# Side-chain replacements in a minibinder against a DUF2383 protein

The binder covers a largely nonpolar surface formed by two helical stretches and their neighbouring loops on a DUF2383 domain-containing protein from Chitinophagaceae.

Target sequence: MFQTITIPKLHLEYNSWIAELNFCKEEIKFYERHLENIISKHKSTEITSQVEHFQNQFIRHKEVIDELKHDLHLAEKQLAAFAKDLSDAGLVNIKMDNHTKLRDAVHTQRCIFDDLKKDFRHFEASCTT

The starting minibinder has three helices and 77 residues: SNVEDMSLEELKEEARRLHRAQVAKLGGSTDPFTKMFLRNMGKFVELVARLDELDPEERKEKVKHVKRTLKFFRQFQ

This is the structural model for those sequences.
């Protein structure tokens, strides 16, 4: 049960989380360019292996973001359709805990991405030579 | 009380109660989505108020819809 949340606030949260995830994808593009620069300047097997590791991690994370965005767009679309005429067109698929599950997923994604960024910054610093 | 067990008169009262609660929380908003939602809640209350005017088969289907909608709204109190 959502003690203080309203349907308009839910709608705002879904759109806010979609915007946050879009920004994360732009951040990943920045890190991917950095990785390309590192590999152009450093040819050691150790550095090349680490670059490939981060490239794969960013690719995997983009997939997580895309999946989560899809779920958020679907939830937002159903909520907006319901709010528009209060029909049961989308209600059949609305689960009682859907908002909580999406909030937890956004939080988990945020934590994983923050850790990935920290690991990358440590790697980038180690490449100063 | 359980929405599934509500009489027609209980459904009418519950719809009015939920609408008043949402207007109290949101009625001063300038947000277009919020204004649309409150207007459409008002239309829903009118639908519920007219359920007894429908033929029996159509009323049966609309009552199912009304009950699902009220259960959904109760999550947001």
């Amino acid at each position: 049960m959502f003690q203080t949340i309203t349907i308009p606030k839910l709608h705002l949260e879904y759109n806010s989380w979609i915007a946050e995830l879009n920004f994360c994808k732009e951040e990943i593009k920045f890190y991917e360019r950095h990785l390309e620069n590192i590999i152009s300047k450093h040819k050691s097997t150790e550095i090349t292996s680490q670059v490939e590791h981060f490239q794969n991690q960013f690719i995997r994370h983009k997939e997580v973001i895309d999946e989560l965005k899809h779920d958020l767009h679907l939830a937002e679309k159903q909520l907006a359709a319901f709010a528009k005429d209060l029909s049961d067109a989308g209600l059949v698929n609305i689960k009682m805990d859907n908002h909580t599950k999406l909030r937890d997923a956004v939080h988990t994604q945020r934590c994983i991405f923050d850790d990935l960024k920290k690991d990358f910054r440590h790697f980038e610093a180690s490449c100063t030579t | 009380s359980n929405v599934e067990d509500m009489s027609l008169e209980e459904l009418k009262e519950e719809a009015r109660r939920l609408h008043r609660a949402q207007v109290a929380k949101l009625g001063g908003s300038t947000d277009p989505f919020t204004k649309m939602f409150l207007r459409n809640m008002g239309k829903f209350v009118e639908l519920v108020a007219r359920l007894d005017e429908l033929d029996p088969e159509e009323r049966k289907e609309k009552v199912k819809h009304v009950k699902r909608t009220l259960k959904f709204f109760r999550q947001f109190q």

All structures and effects on binding described here are computed, not measured. Every replacement is in the binder, and each variant is built on and compared with the baseline, the best design so far.

## 1. p.Phe73His

What does p.Phe73His do to affinity for the target? It lowers predicted affinity, so the starting design remains the baseline.

Phe73, on binder helix 3, rests against target Ile7, Phe82 and Leu86. The variant cannot be placed reliably, but a polar histidine ring plausibly suits this greasy patch less well.

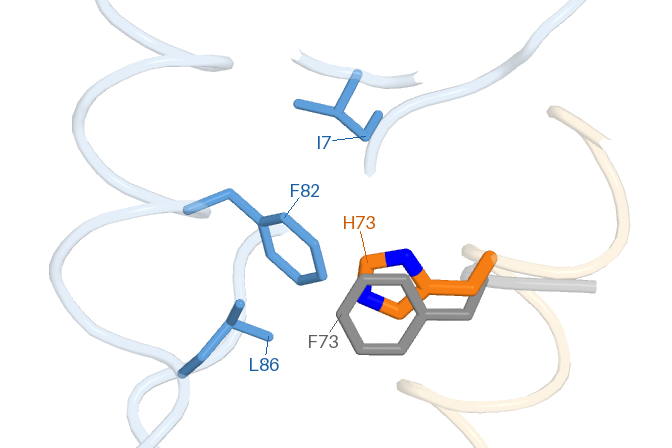
p.Phe73His, with the old side chain in gray, the new in orange, and target Ile7, Phe82 and Leu86 in blue. In every panel, a dashed line is a polar contact in that particular model; the text follows the consensus of the predictions, so the two can differ.

## 2. p.Phe37Glu

Should p.Phe37Glu go forward into affinity maturation? No; it is predicted to undermine binding.

Phe37, on binder helix 2, covers target Ile7, Pro8 and Ala83. No dependable binding arrangement emerges with glutamate, probably because burying a charge among nonpolar side chains is costly.

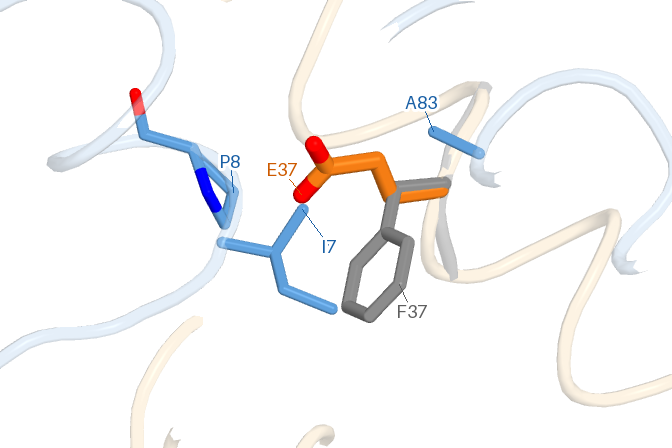
p.Phe37Glu overlaid on the baseline pose, beside target Ile7, Pro8 and Ala83.

## 3. p.Phe72Ile

Which binds more strongly, p.Phe72Ile or the baseline? The variant is predicted to be far stronger and becomes the baseline.

On binder helix 3, Phe72 touches target Ile7, Phe82, Leu91 and Ile94; isoleucine keeps only Phe82 and Ile94. However, binder Met41 now reaches target Leu86, and binder Phe76 reaches target Ile94. Binder Thr69 also takes over from His65 in hydrogen bonding to the target's Leu86 backbone. The smaller, branched side chain may let its neighbours settle more closely.

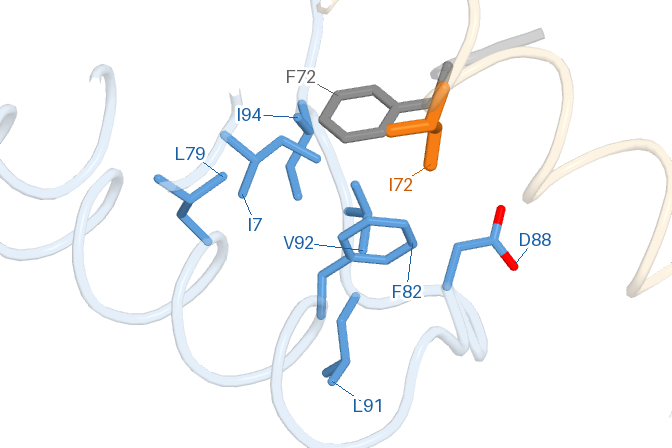
p.Phe72Ile among target Ile7, Phe82, Leu91 and Ile94.

## 4. p.Phe33Pro

Is p.Phe33Pro beneficial, detrimental or neutral? It is strongly detrimental in the prediction and is dropped.

Phe33, early in binder helix 2, spans target Ile7, Pro8, His11, Ala80 and Ala83. Proline removes that broad aromatic face and constrains the backbone. Either could explain why the variant's placement becomes uncertain.

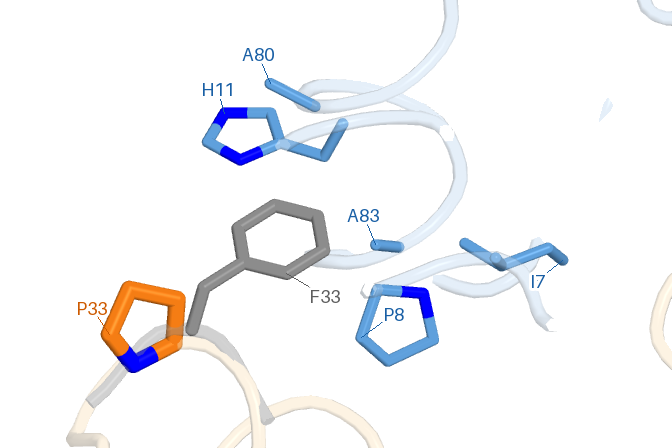
p.Phe33Pro overlaid on the baseline pose, near target Ile7, Pro8, His11, Ala80 and Ala83.

## 5. p.Phe37Trp, p.His65Met and p.Thr69Trp

Do p.Phe37Trp, p.His65Met and p.Thr69Trp reduce affinity? Yes, predicted affinity falls sharply, and the baseline stands.

Binder Phe37 sits against target Ile7, Pro8 and Ala83. On binder helix 3, His65 grazes target Ser87, while Thr69 contacts target Phe82 and Leu86 and bonds to the latter's backbone. The tryptophans may overcrowd the interface, but the variant has no trustworthy pose and no single replacement can be blamed.

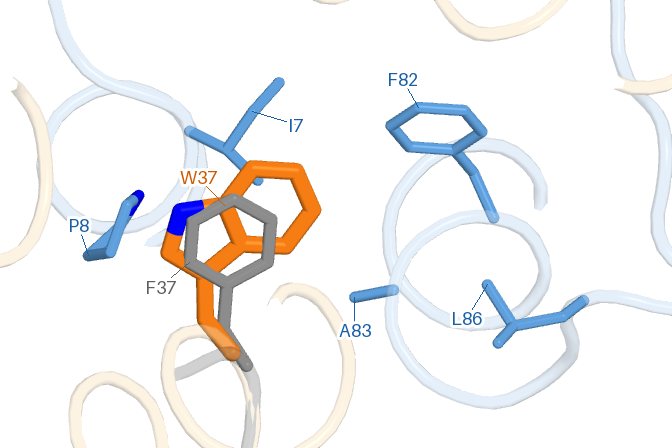
p.Phe37Trp beside target Ile7, Pro8, Phe82, Ala83 and Leu86.

## 6. p.Phe33Ser

What does p.Phe33Ser do to affinity? It greatly lowers computed affinity, so phenylalanine stays.

Small, polar serine cannot fill the ring's place between target Pro8, His11 and Ala83, and the complex is left poorly defined. Since serine lacks proline's backbone constraint, loss of the ring is a likely cause in both cases.

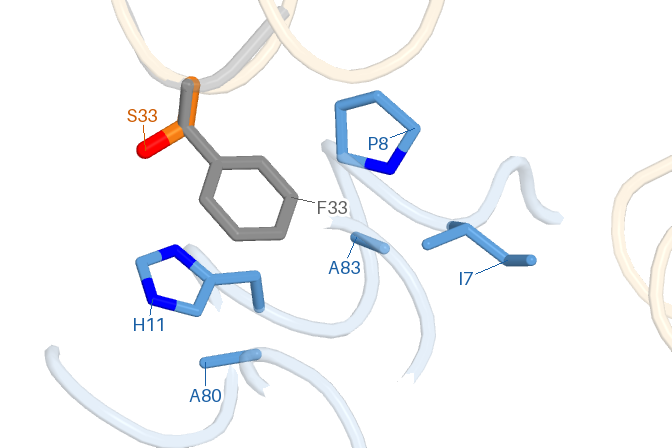
p.Phe33Ser overlaid on the baseline pose, facing target Pro8, His11 and Ala83.

## 7. p.Asn40Val, p.His65Phe and p.Phe76Tyr

Should p.Asn40Val, p.His65Phe and p.Phe76Tyr be carried forward? No; together they are expected to weaken binding severely.

Asn40, on binder helix 2, hydrogen bonds to the backbone of target Ala83 and Lys84, which valine's side chain cannot do. Phe76, in the binder's terminal loop, lies against target Ile7, Leu10, Ile94 and Met96, where tyrosine might bury a hydroxyl. Binder His65 makes only glancing contact. With no reliable pose, these explanations remain tentative and inseparable.

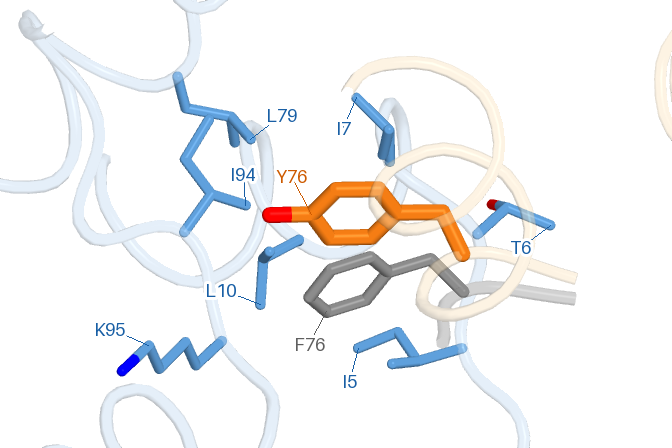
p.Phe76Tyr overlaid on the baseline pose, near target Ile7, Leu10 and Ile94.

## 8. p.Asn40Glu, p.Thr69Phe and p.Phe76Leu

Which binds more strongly, the baseline or the variant with p.Asn40Glu, p.Thr69Phe and p.Phe76Leu? The baseline does, by a wide predicted margin, and is retained.

Binder Asn40 bonds to the target backbone at Ala83 and Lys84, and binder Thr69 does so at target Leu86. Neither new side chain normally donates hydrogen bonds, and leucine offers less surface than binder Phe76. Any of these could matter, as the variant cannot be positioned with confidence.

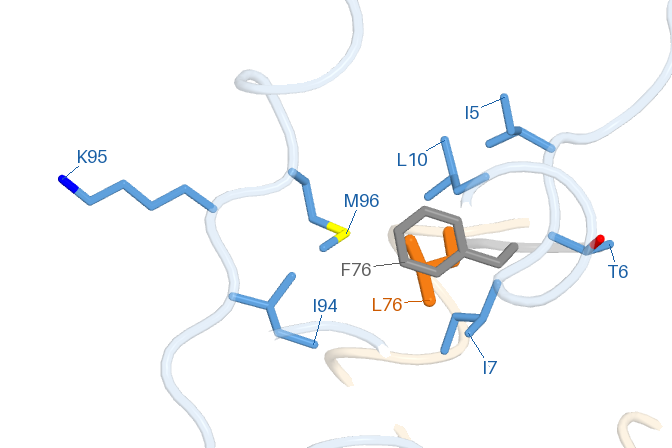
p.Phe76Leu among target Ile7, Leu10, Ile94 and Met96.

## 9. p.Arg68Ala

Is p.Arg68Ala beneficial, detrimental or neutral? It is predicted to be about neutral, and the baseline is unchanged.

Arg68, on binder helix 3, has no lasting target contact in the baseline, and alanine merely brushes target Ala89. Arginine apparently contributes little here.

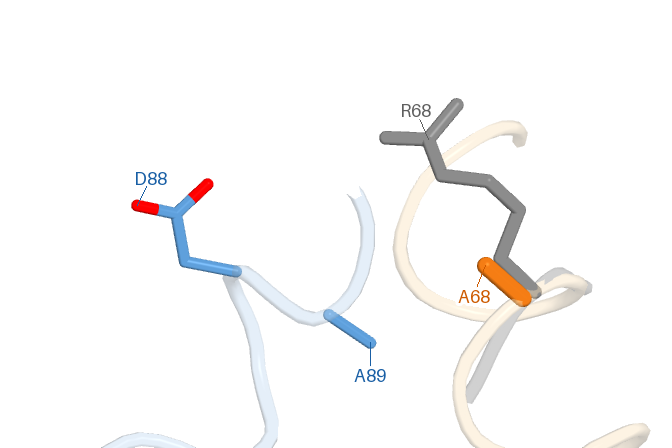
p.Arg68Ala near target Asp88 and Ala89.

## 10. p.Arg68Lys

Does p.Arg68Lys reduce affinity? No, it raises predicted affinity and joins the baseline.

Where arginine has no steady partner, lysine hydrogen bonds to the backbone of target Gly90. Both are positively charged, so the gain probably reflects how lysine's compact amino group fits against this target loop.

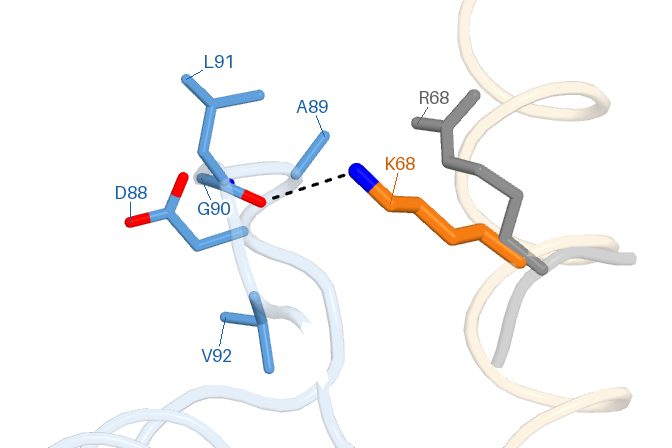
p.Arg68Lys beside target residues Asp88 through Val92.

## 11. p.Ala15Leu, p.Met41Phe and p.Gln77Leu

What do p.Ala15Leu, p.Met41Phe and p.Gln77Leu do to affinity? They leave modelled affinity about the same and are not adopted.

Position 15, on binder helix 1, makes no steady target contact either way. The pose shifts: binder position 41, on helix 2, trades target Leu86 for Ile5, and the binder's terminal Leu77 settles against target Gln3, Thr4 and Ile5. Binder Gln22 gains a bond to the target's Ile5 backbone, while binder Lys68 loses its bond to target Gly90. Gains and losses may cancel.

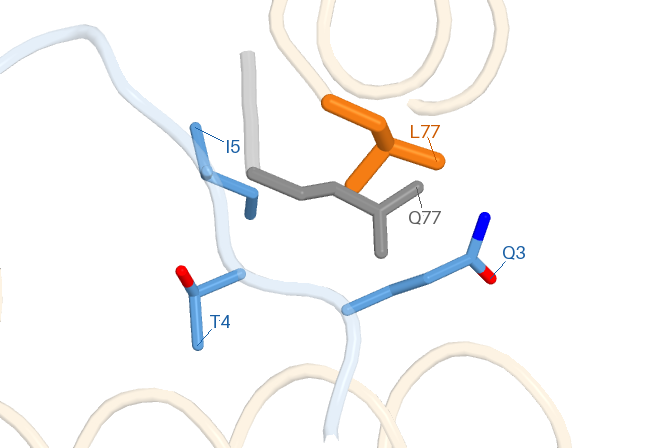
p.Gln77Leu near target Gln3, Thr4 and Ile5, with the old binder overlaid on the new pose.

## 12. p.Phe76Ser

Should p.Phe76Ser go into affinity maturation? No; it weakens predicted binding.

Binder Phe76 nestles among target Ile5, Ile7, Leu10, Ile94, Lys95 and Met96, of which serine keeps only Ile7. Binder Lys68, Thr69 and Gln75 also lose hydrogen bonds to the target backbone. New contacts from binder helix 2 to target Leu86, Ser87 and Ala89 apparently do not compensate, suggesting that the ring anchors this end of the binder.

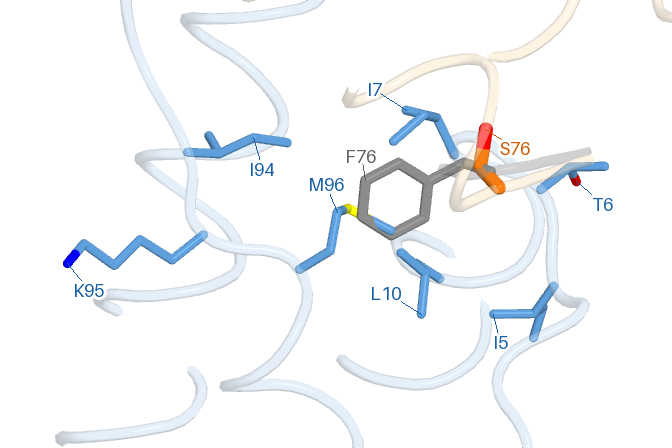
p.Phe76Ser among target Ile5, Ile7, Leu10, Ile94 and Met96.

## 13. p.Phe33Tyr

Which binds more strongly, p.Phe33Tyr or the baseline? The baseline is computed to be far stronger and stays.

Tyrosine adds only a hydroxyl to the ring facing target Ile7, Pro8, His11, Ala80 and Ala83, yet no convincing pose results. The site may lack room or a hydrogen-bond partner for that group.

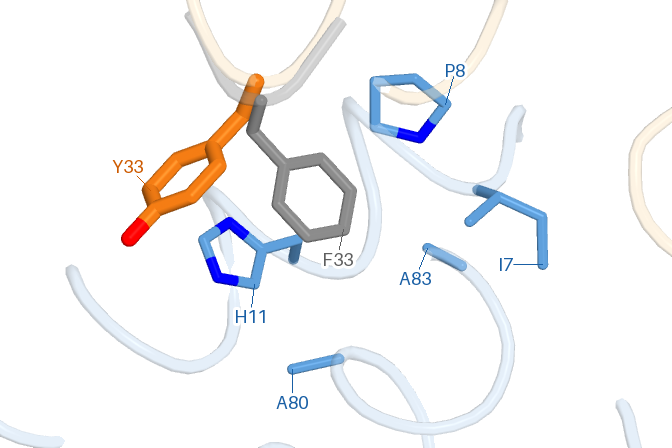
p.Phe33Tyr overlaid on the baseline pose, beside target Ile7, Pro8, His11, Ala80 and Ala83.

## 14. p.Met41Phe, p.Phe73Leu and p.Gln75Glu

Are p.Met41Phe, p.Phe73Leu and p.Gln75Glu together beneficial, detrimental or neutral? They are predicted to be beneficial, and all enter the baseline.

Binder Phe41 keeps methionine's contact with target Leu86, and binder Leu73 still meets target Phe82 and Leu86. Glu75, on binder helix 3, loses glutamine's backbone bond to target Ile94, retains the one to target Met96, and lies against target Lys95 and Met96. The lysine may favor its negative charge. Binder Phe37 also gains target Leu86, and binder Phe44 gains target Ser87. The credit belongs to the combination.

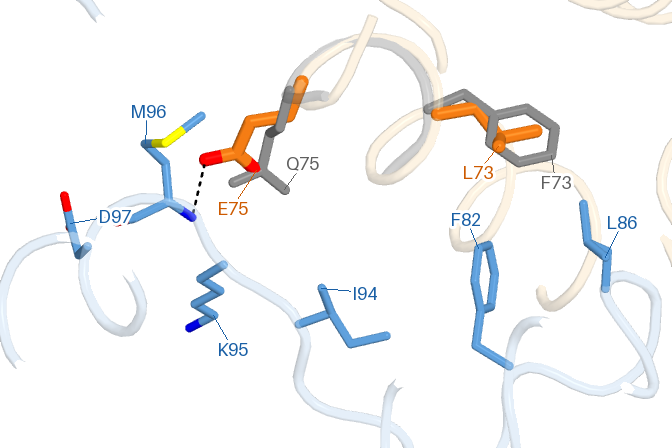
p.Gln75Glu and p.Phe73Leu with target Phe82, Leu86, Lys95 and Met96.

## 15. p.Phe44Val

Does p.Phe44Val reduce affinity? Yes, predicted affinity drops, so phenylalanine is kept.

Phe44, on binder helix 2, covers target Leu86 and Ser87, whereas valine reaches only Leu86. Binder Leu73 also loses target Leu86, and binder Lys68 loses a backbone bond to target Val92. The larger side chain may help seat this target loop.

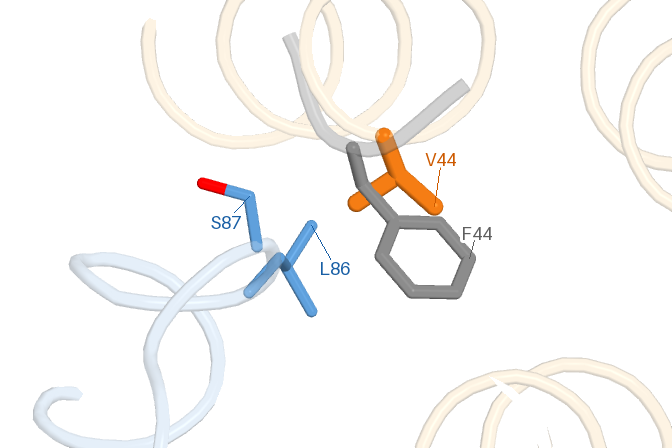
p.Phe44Val beside target Leu86 and Ser87.

## 16. p.Phe37Ile

What does p.Phe37Ile do to affinity? It lowers predicted affinity steeply and is set aside.

Isoleucine preserves contact with target Ile7, Pro8 and Ala83 but misses Leu86, and binder Asn40 stops packing against target Lys84. These modest changes only partly explain so large a drop; the flat shape of the ring may also matter.

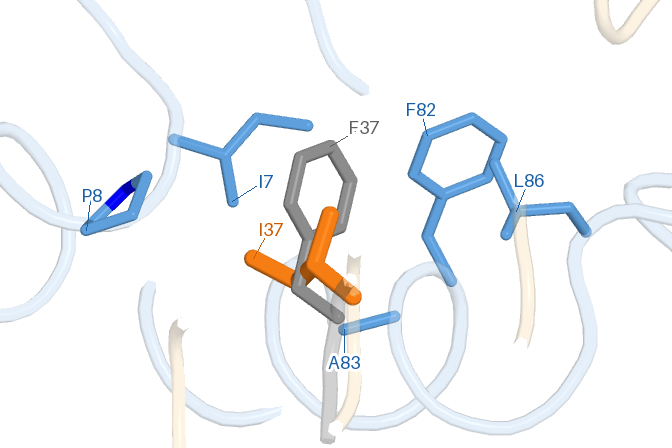
p.Phe37Ile among target Ile7, Pro8, Ala83 and Leu86.

## 17. p.Ile72Met

Should p.Ile72Met be carried forward? No; it is expected to weaken binding.

Methionine keeps target Phe82 and Ile94 and adds Val92 and Asn93, while binder Glu75 loses its packing against target Met96. Touching more residues need not help: compact isoleucine may fit better and give up less flexibility on binding.

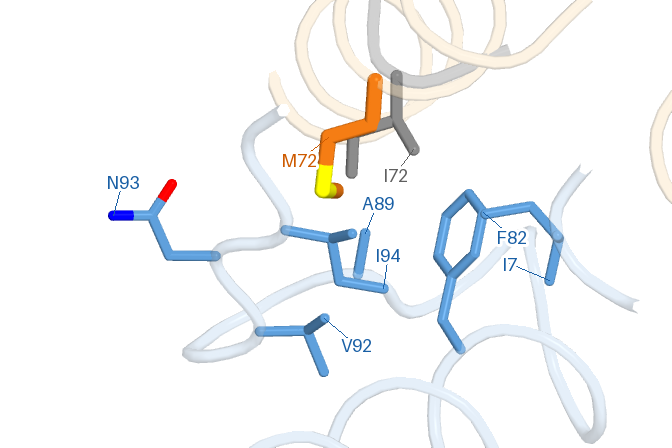
p.Ile72Met near target Phe82, Val92, Asn93 and Ile94.

## 18. p.Lys68Arg, p.Ile72Tyr and p.Gln77Phe

Which binds more strongly, the baseline or the variant with p.Lys68Arg, p.Ile72Tyr and p.Gln77Phe? The baseline is predicted to be much stronger and remains.

Binder Lys68 bonds to the backbone of target Ala89, Gly90 and Val92, whereas arginine only skims that loop. Binder Tyr72 gains a backbone bond to target Ile94, but binder Phe76 loses contact with that residue. Binder position 77 stays marginal. The result agrees with the single replacements at 68 and 72, without isolating either.

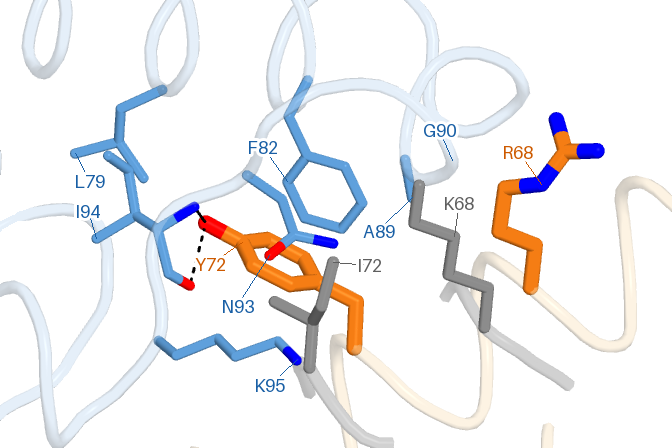
p.Ile72Tyr and p.Lys68Arg with target Phe82, Ala89, Gly90, Asn93 and Ile94.

## 19. p.Leu26Ile, p.Phe37Val and p.His65Ile

Are p.Leu26Ile, p.Phe37Val and p.His65Ile together beneficial, detrimental or neutral? They are computed to be highly detrimental, and none is kept.

Position 26, on binder helix 1, still contacts target Thr6 and Pro8, and binder position 65 remains peripheral. Binder Val37 keeps target Ile7 but loses Pro8, Ala83 and Leu86, while binder Lys68 lets go of target Ala89. Given p.Phe37Ile, the missing ring is a plausible contributor, though the other replacements may share responsibility.

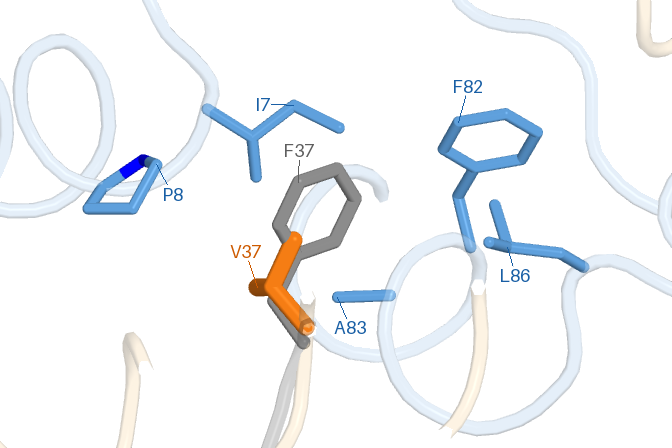
p.Phe37Val beside target Ile7, Pro8, Ala83 and Leu86.

## The resulting design

The best design overall is variant 14, which carries p.Met41Phe, p.Arg68Lys, p.Phe72Ile, p.Phe73Leu and p.Gln75Glu. It is predicted to bind far better than the starting design.

Its sequence: SNVEDMSLEELKEEARRLHRAQVAKLGGSTDPFTKMFLRNFGKFVELVARLDELDPEERKEKVKHVKKTLKILREFQ

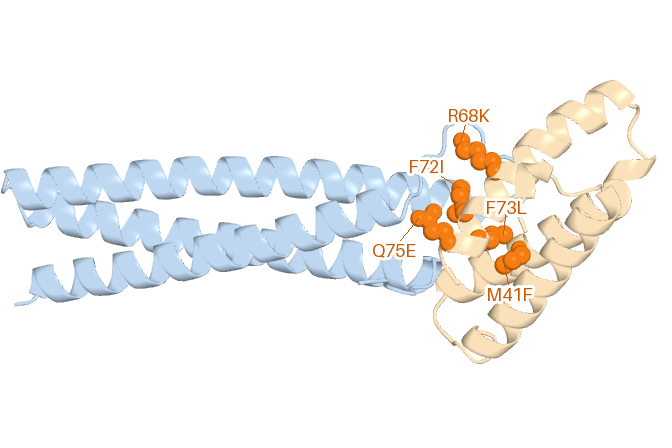
The final complex, with the target in pale blue, the binder in pale orange, and side chains that differ from the start as orange spheres.

## What this target wants from a binder

The predictions favor phenylalanine at binder positions 33 and 37, over target Ile7, Pro8 and Ala83; at 44, against target Leu86 and Ser87; and at 76, among target Ile7, Leu10, Ile94 and Met96. Beside target Phe82, they favor compact isoleucine at binder position 72 and a nonpolar residue at 73. Binder Leu73, Phe41 and Glu75 are supported only as a set.

Around this core, the favored polar side chains bond to the target's backbone: binder Asn40 to target Ala83 and Lys84, binder Thr69 to target Leu86, and binder Lys68 to target Ala89, Gly90 and Val92. Of these, only lysine is tested on its own.

In the binder, the predictions argue against replacing Phe33 or Phe37, even with similar residues, shrinking Phe44 or Phe76, putting histidine at 73, or using a longer or bulkier side chain at 72.